Researcher: The target is a bacterial tRNA/rRNA methyltransferase SpoU type domain-containing protein.

Target sequence: MNRSLKTRDINFIKTILENDPDKIESISLADKKQEKKISQIIALATKNNVKIVFNNALRIEALYFPKEIEDINCLEKILVDKKNPFILILDHVTDPQNLGSILRTSLGANVDAVIVPKKRACHLATSVREVSKGASELLPLVVVSNLRNTVKYLKENFVQVIACSEKANNNYYDADLTGSMAFIFGSEDKGIQPLLEKEADEMIKIPIDSKLESLNVSNATSVILFEAKKQRMVI

Starting minibinder: MSIREEAKEKLKEARKERKELEKQDKKSKKVKRLLRIVKRMEKKLKRILEQAKGDLDPEQREKNRKGLFMPQIAMPRLQ

In silico complex, binder last:
């Protein structure tokens, strides 16, 4: 993948400059006095030797080299490099808004990788990258052909797999979410495929008021990932 | 240290930890979880050792070594 993509999102650009400035090919902006947020971007770009091009037709636009999707070899690298992998598995998440939001949350929670299936998932399109506010460029998105086989692979390599299901008896805040973990989330309407759910080592739930059937998947993800982050920080 | 040597050492640790855990209350949710992890570690580490030993052909030995890796996941401990 050698093409550049464009973004005009100030937060996206700032995130990449702060974390991986080499991904920015160039930033175009007007040759004039700049608002505070754009001045901060200029300072970051200059500090990191990122090319600035003046173009009075634009408020701000960056060309960046997008991160490629990963395959299962990315998981091997995580297993070799990390003592306590923190992995997310998404079953049947097809809405770009949900995927982008989950990627953003996952980066914030220090997730090591997000795993999606090749089928019944949305692609890493420009819309997903924009919703993620640049997290898509810093966090591995691993695309696999078979989630059940990938769960077996993770378990075989010492990773505990927890399904997040409303049917679980164990509340998320009572579970030990430390150590080497992968969490499975499913769609709001279909949940997690039965054979995939059965492959998990444990199940946890978010208890919610009976007036509501379920939470949006991106919100449910945030609850679980930040409880796990909290528990991992205390150790 | 080679992958084979790392796997031997970690396998000894896993066996020791499994025996300690088997002395504990097996109804404990924490003990059940740790036993599950340790038993899987033993199984994988034994497989790594067999892959390292079972290569009789120089070309196959090289291919086995390229595909062989040692997970760095921490040994789980009760305390």
């Amino acid at each position: 993948m050698n093409r550049s993509l464009k973004t005009r999102d100030i937060n996206f650009i700032k995130t990449i400059l702060e974390n991986d400035p080499d991904k920015i090919e160039s930033i175009s902006l007007a040759d004039k006095k700049q608002e505070k947020k754009i001045s901060q971007i200029i300072a970051l770009a200059t500090k990191n030797n990122v090319k600035i091009v003046f173009n009075n037709a634009l408020r701000i636009e960056a060309l960046y080299f997008p991160k490629e999707i990963e395959d299962i070899n990315c998981l091997e690298k995580i297993l070799v490099d990390k003592k306590n992998p923190f992995i997310l598995i998404l079953d049947h998440v097809t809405d770009p808004q949900n995927l982008g939001s989950i990627l953003r949350t996952s980066l914030g929670a220090n997730v090591d990788a997000v795993i999606v299936p090749k089928k019944r998932a949305c692609h890493l399109a420009t819309s997903v990258r924009e919703v993620s506010k640049g997290a898509s460029e810093l966090l591995p998105l691993v695309v696999v052909s078979n989630l059940r086989n990938t769960v077996k692979y993770l378990k075989e390599n010492f990773v505990q797999v927890i399904a997040c299901s409303e049917k679980a008896n164990n509340n998320y805040y009572d579970a030990d979410l430390t150590g080497s973990m992968a969490f499975i989330f499913g769609s709001e309407d279909k949940g997690i495929q039965p054979l995939l759910e059965k492959e998990a080592d444990e199940m946890i739930k978010i208890p919610i008021d009976s007036k509501l059937e379920s939470l949006n998947v991106s919100n449910a993800t945030s609850v679980i990932l930040f409880e796990a982050k909290k528990q991992r920080m205390v150790i | 240290m080679s992958i084979r040597e790392e796997a031997k050492e970690k396998l000894k640790e896993a066996r020791k930890e499994r025996k300690e855990l088997e002395k504990q209350d097996k109804k404990s949710k924490k003990v059940k979880r740790l036993l599950r992890i340790v038993k899987r570690m033993e199984k994988k580490l034994k497989r790594i050792l067999e892959q390292a030993k079972g290569d009789l052909d120089p070309e196959q030995r090289e291919k086995n070594r390229k595909g062989l890796f040692m997970p760095q996941i921490a040994m789980p401990r009760l305390q």

Modeller: All the structures and outcomes we discuss are computed predictions, not laboratory measurements.

Researcher: Take the mutation Lys44→Ala, in the binder's second helix. The lysine hydrogen-bonds to target Asn157 and lies against Phe158. What happens?

Modeller: It is a large predicted loss, and the candidate cannot be placed on the target with confidence. Alanine probably lacks both the long stem to cover the ring and the polar tip to bond. The starting design remains the reference.

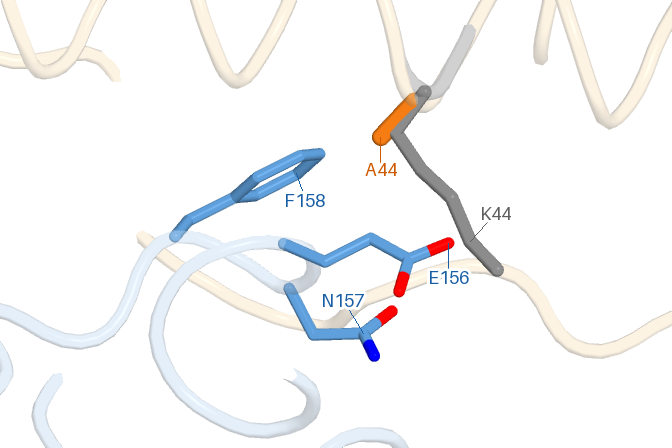
Lys44→Ala is overlaid on the reference pose near target Asn157 and Phe158, with the old side chain gray, the new one orange and target residues blue. Dashes in these pictures mark polar contacts in a single prediction; the text follows the consensus of the predictions, so the two can differ.

Researcher: What about Arg40→Tyr, a turn earlier? The arginine forms a salt bridge with target Asp201, but also sits against the like-charged Lys155.

Modeller: That is far inferior by the score, with no reliable pose. The salt bridge may be worth more than relief from the repulsion.

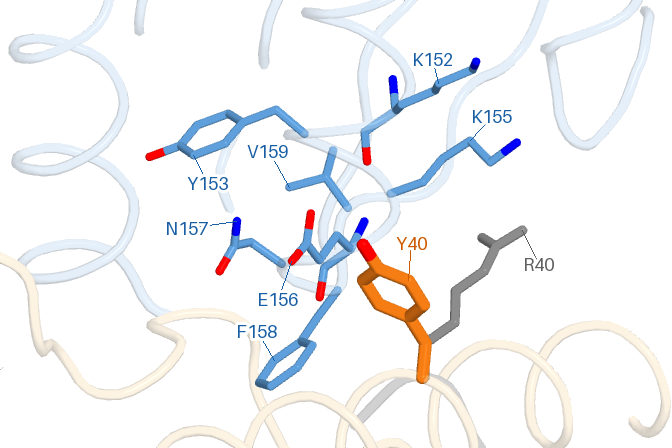
Arg40→Tyr is overlaid on the reference pose near target Lys155, Glu156 and Phe158.

Researcher: Consider Met70→Tyr, Pro71→Leu and Ala74→Arg in the third helix. Met70 grazes target Val80, Pro71 touches Phe158, and Ala74 meets Lys83 through a backbone hydrogen bond.

Modeller: Together they bring a large predicted gain and become the reference. Tyr70 rests against target Leu79, Val80 and Asn157, while Leu71 keeps Phe158. Arg74 hydrogen-bonds to Ser180 and the backbone of Leu79, Lys82 and Lys83. Arginine suits the end of a target helix, where backbone carbonyls lack partners. Still, the pose shifts, with binder Lys44 now bonding to the target's Glu156 backbone, and no single mutation can take the credit.

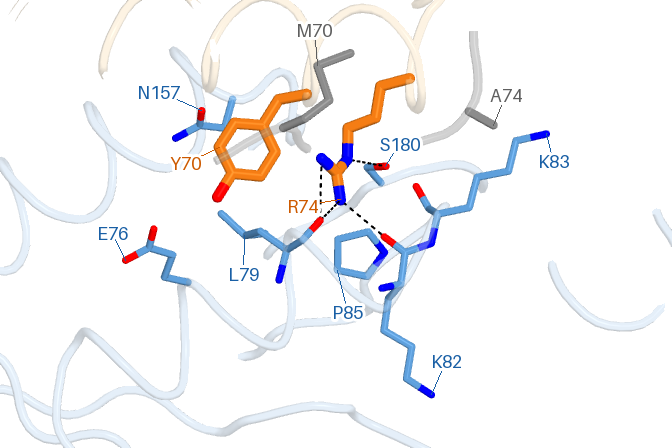
Ala74→Arg and Met70→Tyr are shown with target Leu79, Lys82, Lys83, Asn157 and Ser180.

Researcher: And Lys44→Ile, Phe69→Gln and Arg74→Phe? Lys44 and Arg74 make those backbone bonds, and Phe69 touches target Val80.

Modeller: The predicted loss is large, and the placement is uncertain. Neither isoleucine nor phenylalanine has a side chain that donates hydrogen bonds, which may explain it.

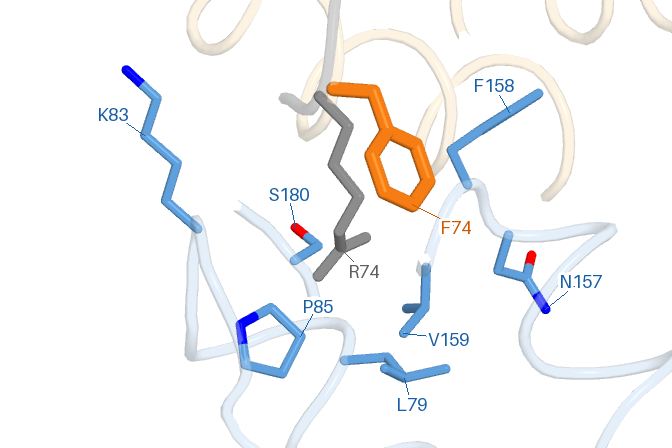
Arg74→Phe is overlaid on the reference pose near target Leu79, Lys83, Phe158 and Ser180.

Researcher: Another candidate combines Arg40→Gln, Met41→Gly, Lys66→Ala and Tyr70→Trp. Arg40 pairs with target Asp201 and Lys66 with Glu76. Met41 touches Phe158, and Tyr70 covers Leu79 and Val80.

Modeller: By the score it is far inferior, and no dependable complex emerges. It removes charged partners for the target's acids, and glycine may loosen the helix, but the effects cannot be separated.

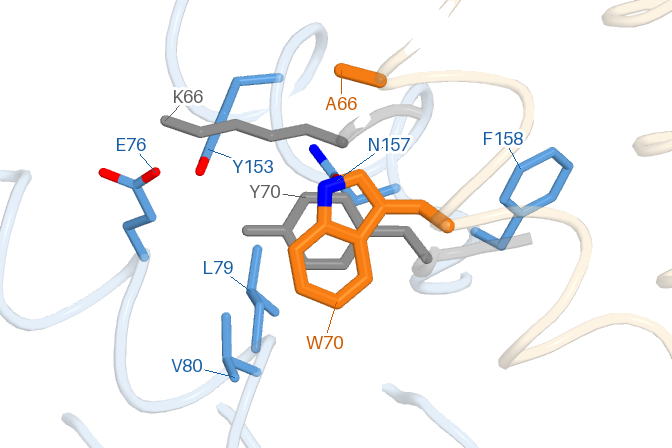
Tyr70→Trp and Lys66→Ala are shown with target Glu76, Leu79, Val80 and Asn157.

Researcher: How about Arg40→His, Lys44→Arg and Phe69→Leu? The old residues engage target Asp201, Glu156 and Val80, respectively.

Modeller: A large predicted loss follows. Arg44 keeps the backbone bond and adds a salt bridge to target Glu156, but His40 gives up Asp201 and Leu69 only brushes Val80. The new charge pair seemingly cannot cover those losses.

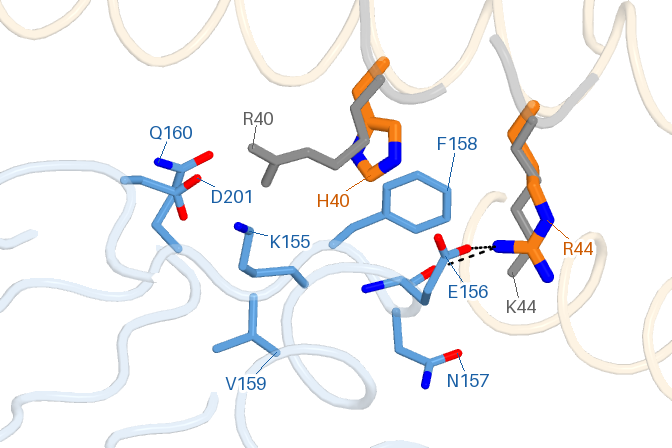
Arg40→His and Lys44→Arg are shown with target Lys155, Glu156, Phe158 and Asp201.

Researcher: Suppose we take Lys30→Arg, Arg33→Leu and Leu71→Phe. Lys30 skims target Asp176, Arg33 pairs with it and bonds to Thr178, and Leu71 touches Phe158.

Modeller: This candidate is far inferior by the score and has no trustworthy pose. Leucine cannot make polar bonds at 33, and a ring might crowd position 71, though either explanation is tentative.

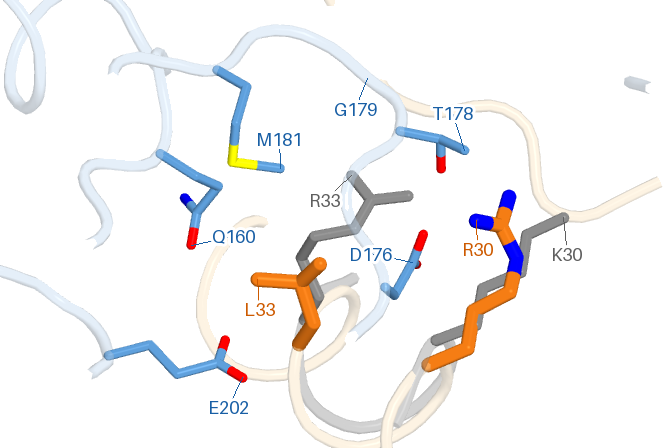
Arg33→Leu and Lys30→Arg are overlaid on the reference pose near target Gln160, Asp176 and Thr178.

Researcher: What does Arg33→Tyr do alone? Besides its bonds to target Asp176 and Thr178, the arginine lies along Gln160.

Modeller: It gives a plain predicted loss. Tyr33 settles against target Gln160, Gly179 and Met181 and bonds to the Ser180 backbone, while binder Lys30 takes over Asp176 and Thr178. That looks like a fair exchange, so the contacts do not explain the drop.

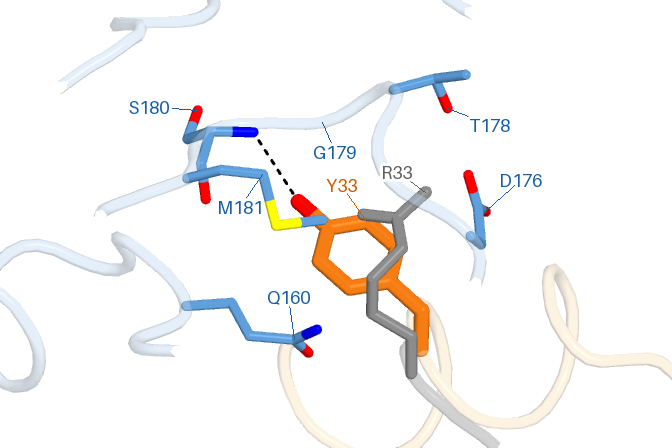
Arg33→Tyr is shown with target Gln160, Asp176, Gly179, Ser180 and Met181.

Researcher: Now Lys29→Phe, Arg40→Val and Arg74→His. Lys29 touches target Asp176, Arg40 pairs with Asp201, and Arg74 holds the backbone around Lys82.

Modeller: The combination is inferior by the score. Phe29 reaches target Asn170, Ala175 and Glu202, but Val40 loses the salt bridge and His74 retains only Phe158. Binder Arg36 picks up Asp201 and Lys32 pairs with Glu202, perhaps softening the damage.

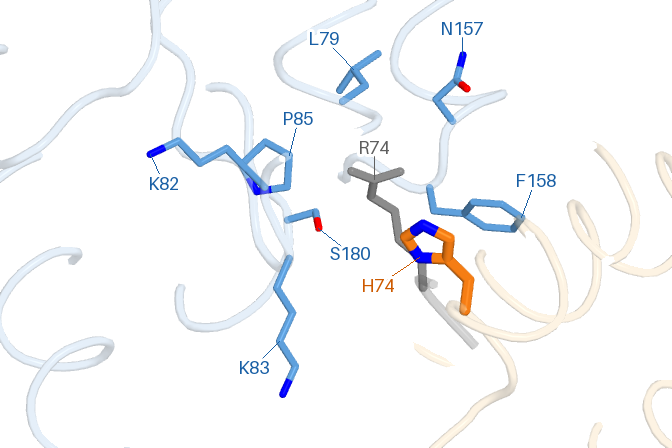
Arg74→His is shown with target Leu79, Lys82, Lys83, Phe158 and Ser180.

Researcher: And Lys29→Pro by itself? The lysine rests against target Asp176 in the second helix, without a salt bridge.

Modeller: That is a predicted gain, and it becomes the reference. Pro29 keeps target Asp176 and adds Ala175. Its compact ring may fit this loop well, and proline can stiffen the backbone near the start of a helix.

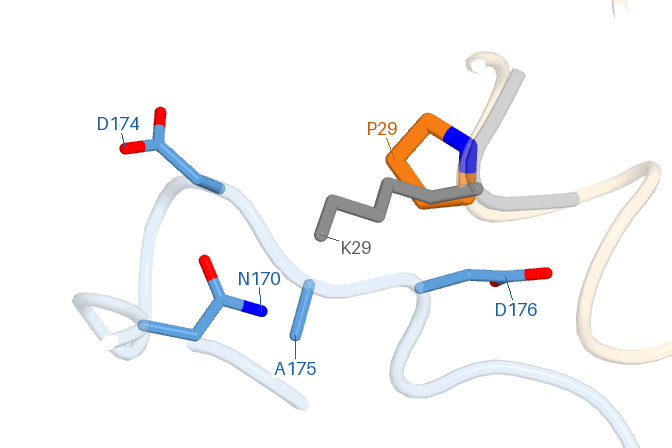
Lys29→Pro is shown with target Asn170, Ala175 and Asp176.

Researcher: What of Lys30→Ile, Lys44→Arg, Tyr70→Phe and Arg74→Leu? Lys30 touches target Asp176, Lys44 bonds to Glu156, Tyr70 covers Leu79 and Val80, and Arg74 bonds to Ser180 and the backbone around Lys82.

Modeller: They produce a large predicted loss. Positions 30, 44 and 70 keep their partners, whereas Leu74 touches only target Phe158. The missing hydrogen bonds are a plausible cause, even though binder Arg77 now reaches the target's Lys82 backbone.

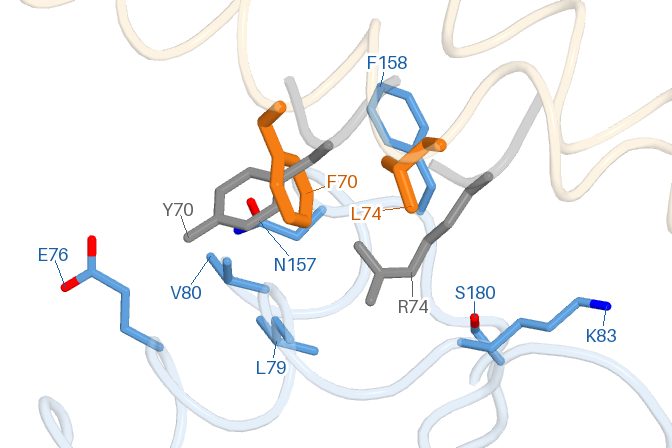
Tyr70→Phe and Arg74→Leu are shown with target Leu79, Val80, Lys83 and Phe158.

Researcher: Take Arg40→Ile, Ile73→Tyr and Arg74→Leu. Ile73 touches target Lys83, Arg40 pairs with Asp201, and Arg74 makes its backbone bonds.

Modeller: The result is far inferior by the score, with the binder's position unresolved. Stripping polar anchors from both contacting helices is probably too much.

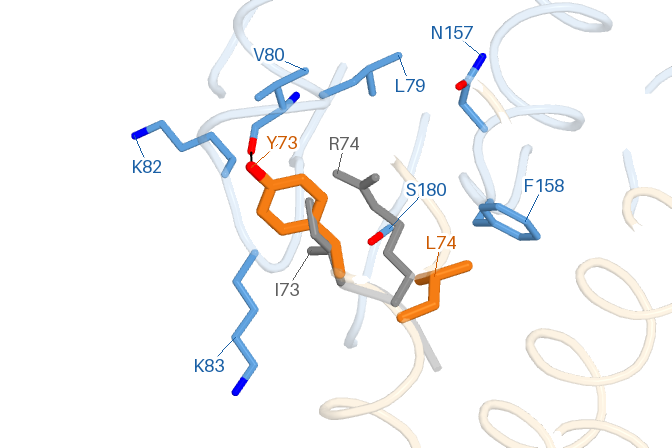
Arg74→Leu and Ile73→Tyr are shown with target Leu79, Lys82, Lys83 and Ser180.

Researcher: How do Arg33→Tyr, Lys46→Glu, Tyr70→Met and Leu71→Val fare? Arg33 bonds to target Asp176 and Thr178, and Lys46 has no stable partner. Tyr70 covers Leu79, Val80 and Asn157, and Leu71 touches Phe158.

Modeller: This candidate is superior by the score and becomes the reference. Tyr33 again lies against target Gln160, Gly179 and Met181, with binder Lys30 taking Asp176 and Thr178. The restored Met70 trades target Val80 for Phe158, which binder Val71 and Ile37 also touch, while Glu46 stays off the interface. Closer packing around Phe158 may help. Since Tyr33 alone lost ground earlier, its value appears to depend on context, or the other mutations outweigh it.

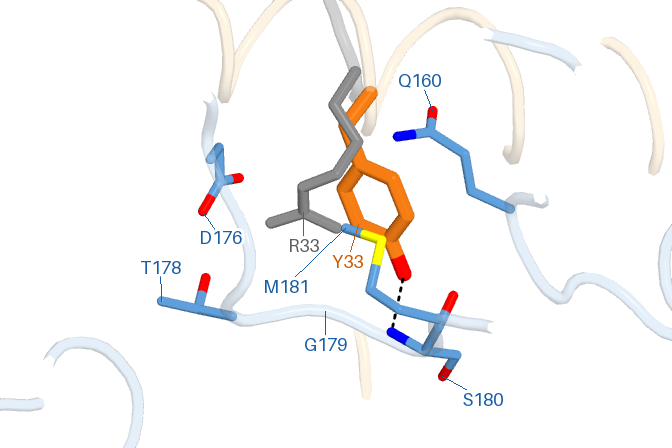
Arg33→Tyr is shown with target Gln160, Thr178, Gly179, Ser180 and Met181.

Researcher: Consider Ile37→Met, Arg40→Ala and Arg77→Tyr. Ile37 touches target Phe158, Arg40 pairs with Asp201, and Arg77 bonds to the backbone of Leu79, Val80 and Lys82.

Modeller: Here there is a predicted loss. Met37 and Ala40 both touch target Phe158, but the pose shifts and Tyr77 bonds to Thr178 instead. Releasing both Asp201 and the end of the target helix probably costs more than that new bond returns.

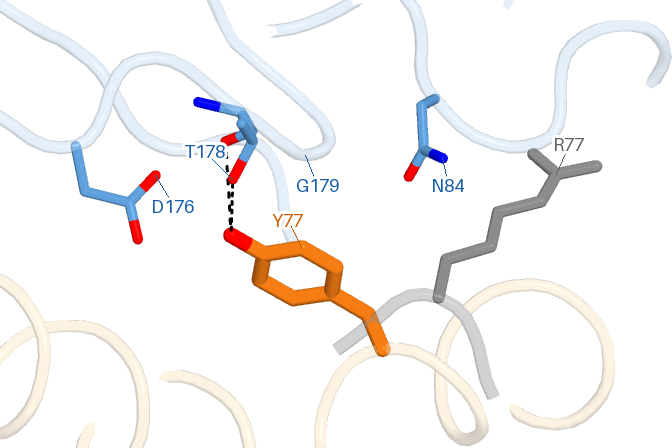
Arg77→Tyr is shown near target Asn84, Thr178 and Gly179, with the old binder overlaid on the new pose.

Researcher: And Lys32→Arg, Tyr33→His, Arg74→Asn and Arg77→Lys? Lys32 has no lasting contact, Tyr33 lies against target Gln160 and Met181, and both arginines bond to the backbone around Lys82.

Modeller: It is about level by the score, so the reference stands. Arg32 pairs with target Glu202, His33 bonds to Asp176 and Glu202, and Lys77 bonds to the Lys83 backbone. Asn74 keeps only Phe158. The new polar contacts may offset the lost ones, suggesting that Arg74 is replaceable in some settings.

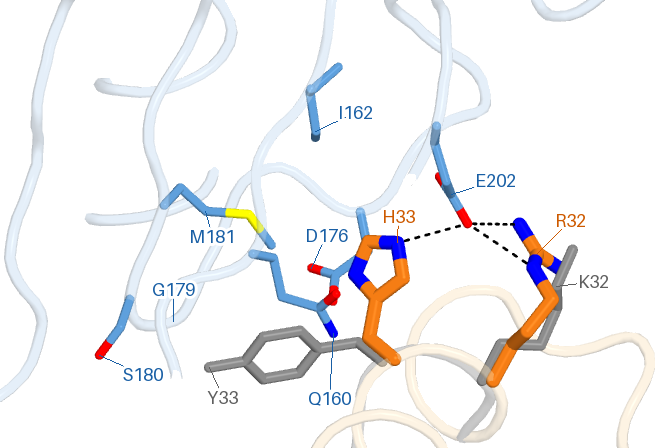
Tyr33→His and Lys32→Arg are shown with target Gln160, Asp176, Met181 and Glu202.

Researcher: Which design comes out best overall?

Modeller: The standing reference, which differs from the start by Lys29→Pro, Arg33→Tyr, Lys46→Glu, Pro71→Val and Ala74→Arg. It is far superior to the start by the score, and its predicted interface is confident.

Final sequence: MSIREEAKEKLKEARKERKELEKQDKKSPKVKYLLRIVKRMEKKLERILEQAKGDLDPEQREKNRKGLFMVQIRMPRLQ

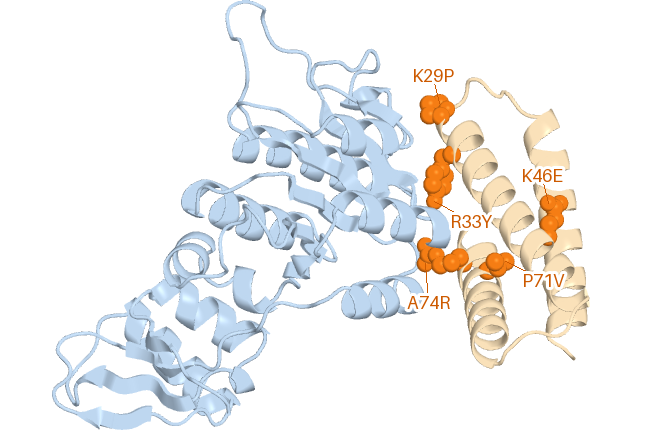
The whole final complex has the target in pale blue, the binder in pale orange and side chains that differ from the start as orange spheres.

Researcher: What does this target want from a binder?

Modeller: The predictions favor a nonpolar collar around target Phe158, ringed by long, positive side chains. Binder Ile37, Met41, Met70 and Val71 supply the collar, helped by the stems of Arg40, Lys44 and Arg74.

At the rim, binder Lys30, Arg36 and Arg40 pair with target Asp176, Glu202 and Asp201, respectively, and Lys44 bonds to the Glu156 backbone. Binder Arg74 and Arg77 donate hydrogen bonds to the target backbone from Leu79 to Lys83. Proline is favored at binder position 29, while 33 accepts arginine or, in the right company, a polar ring.

The predictions argue against shortening Lys44 to alanine or replacing Arg40, since every candidate without that arginine fares worse. They also discourage nonpolar residues at 74, although that evidence comes only from combined mutations.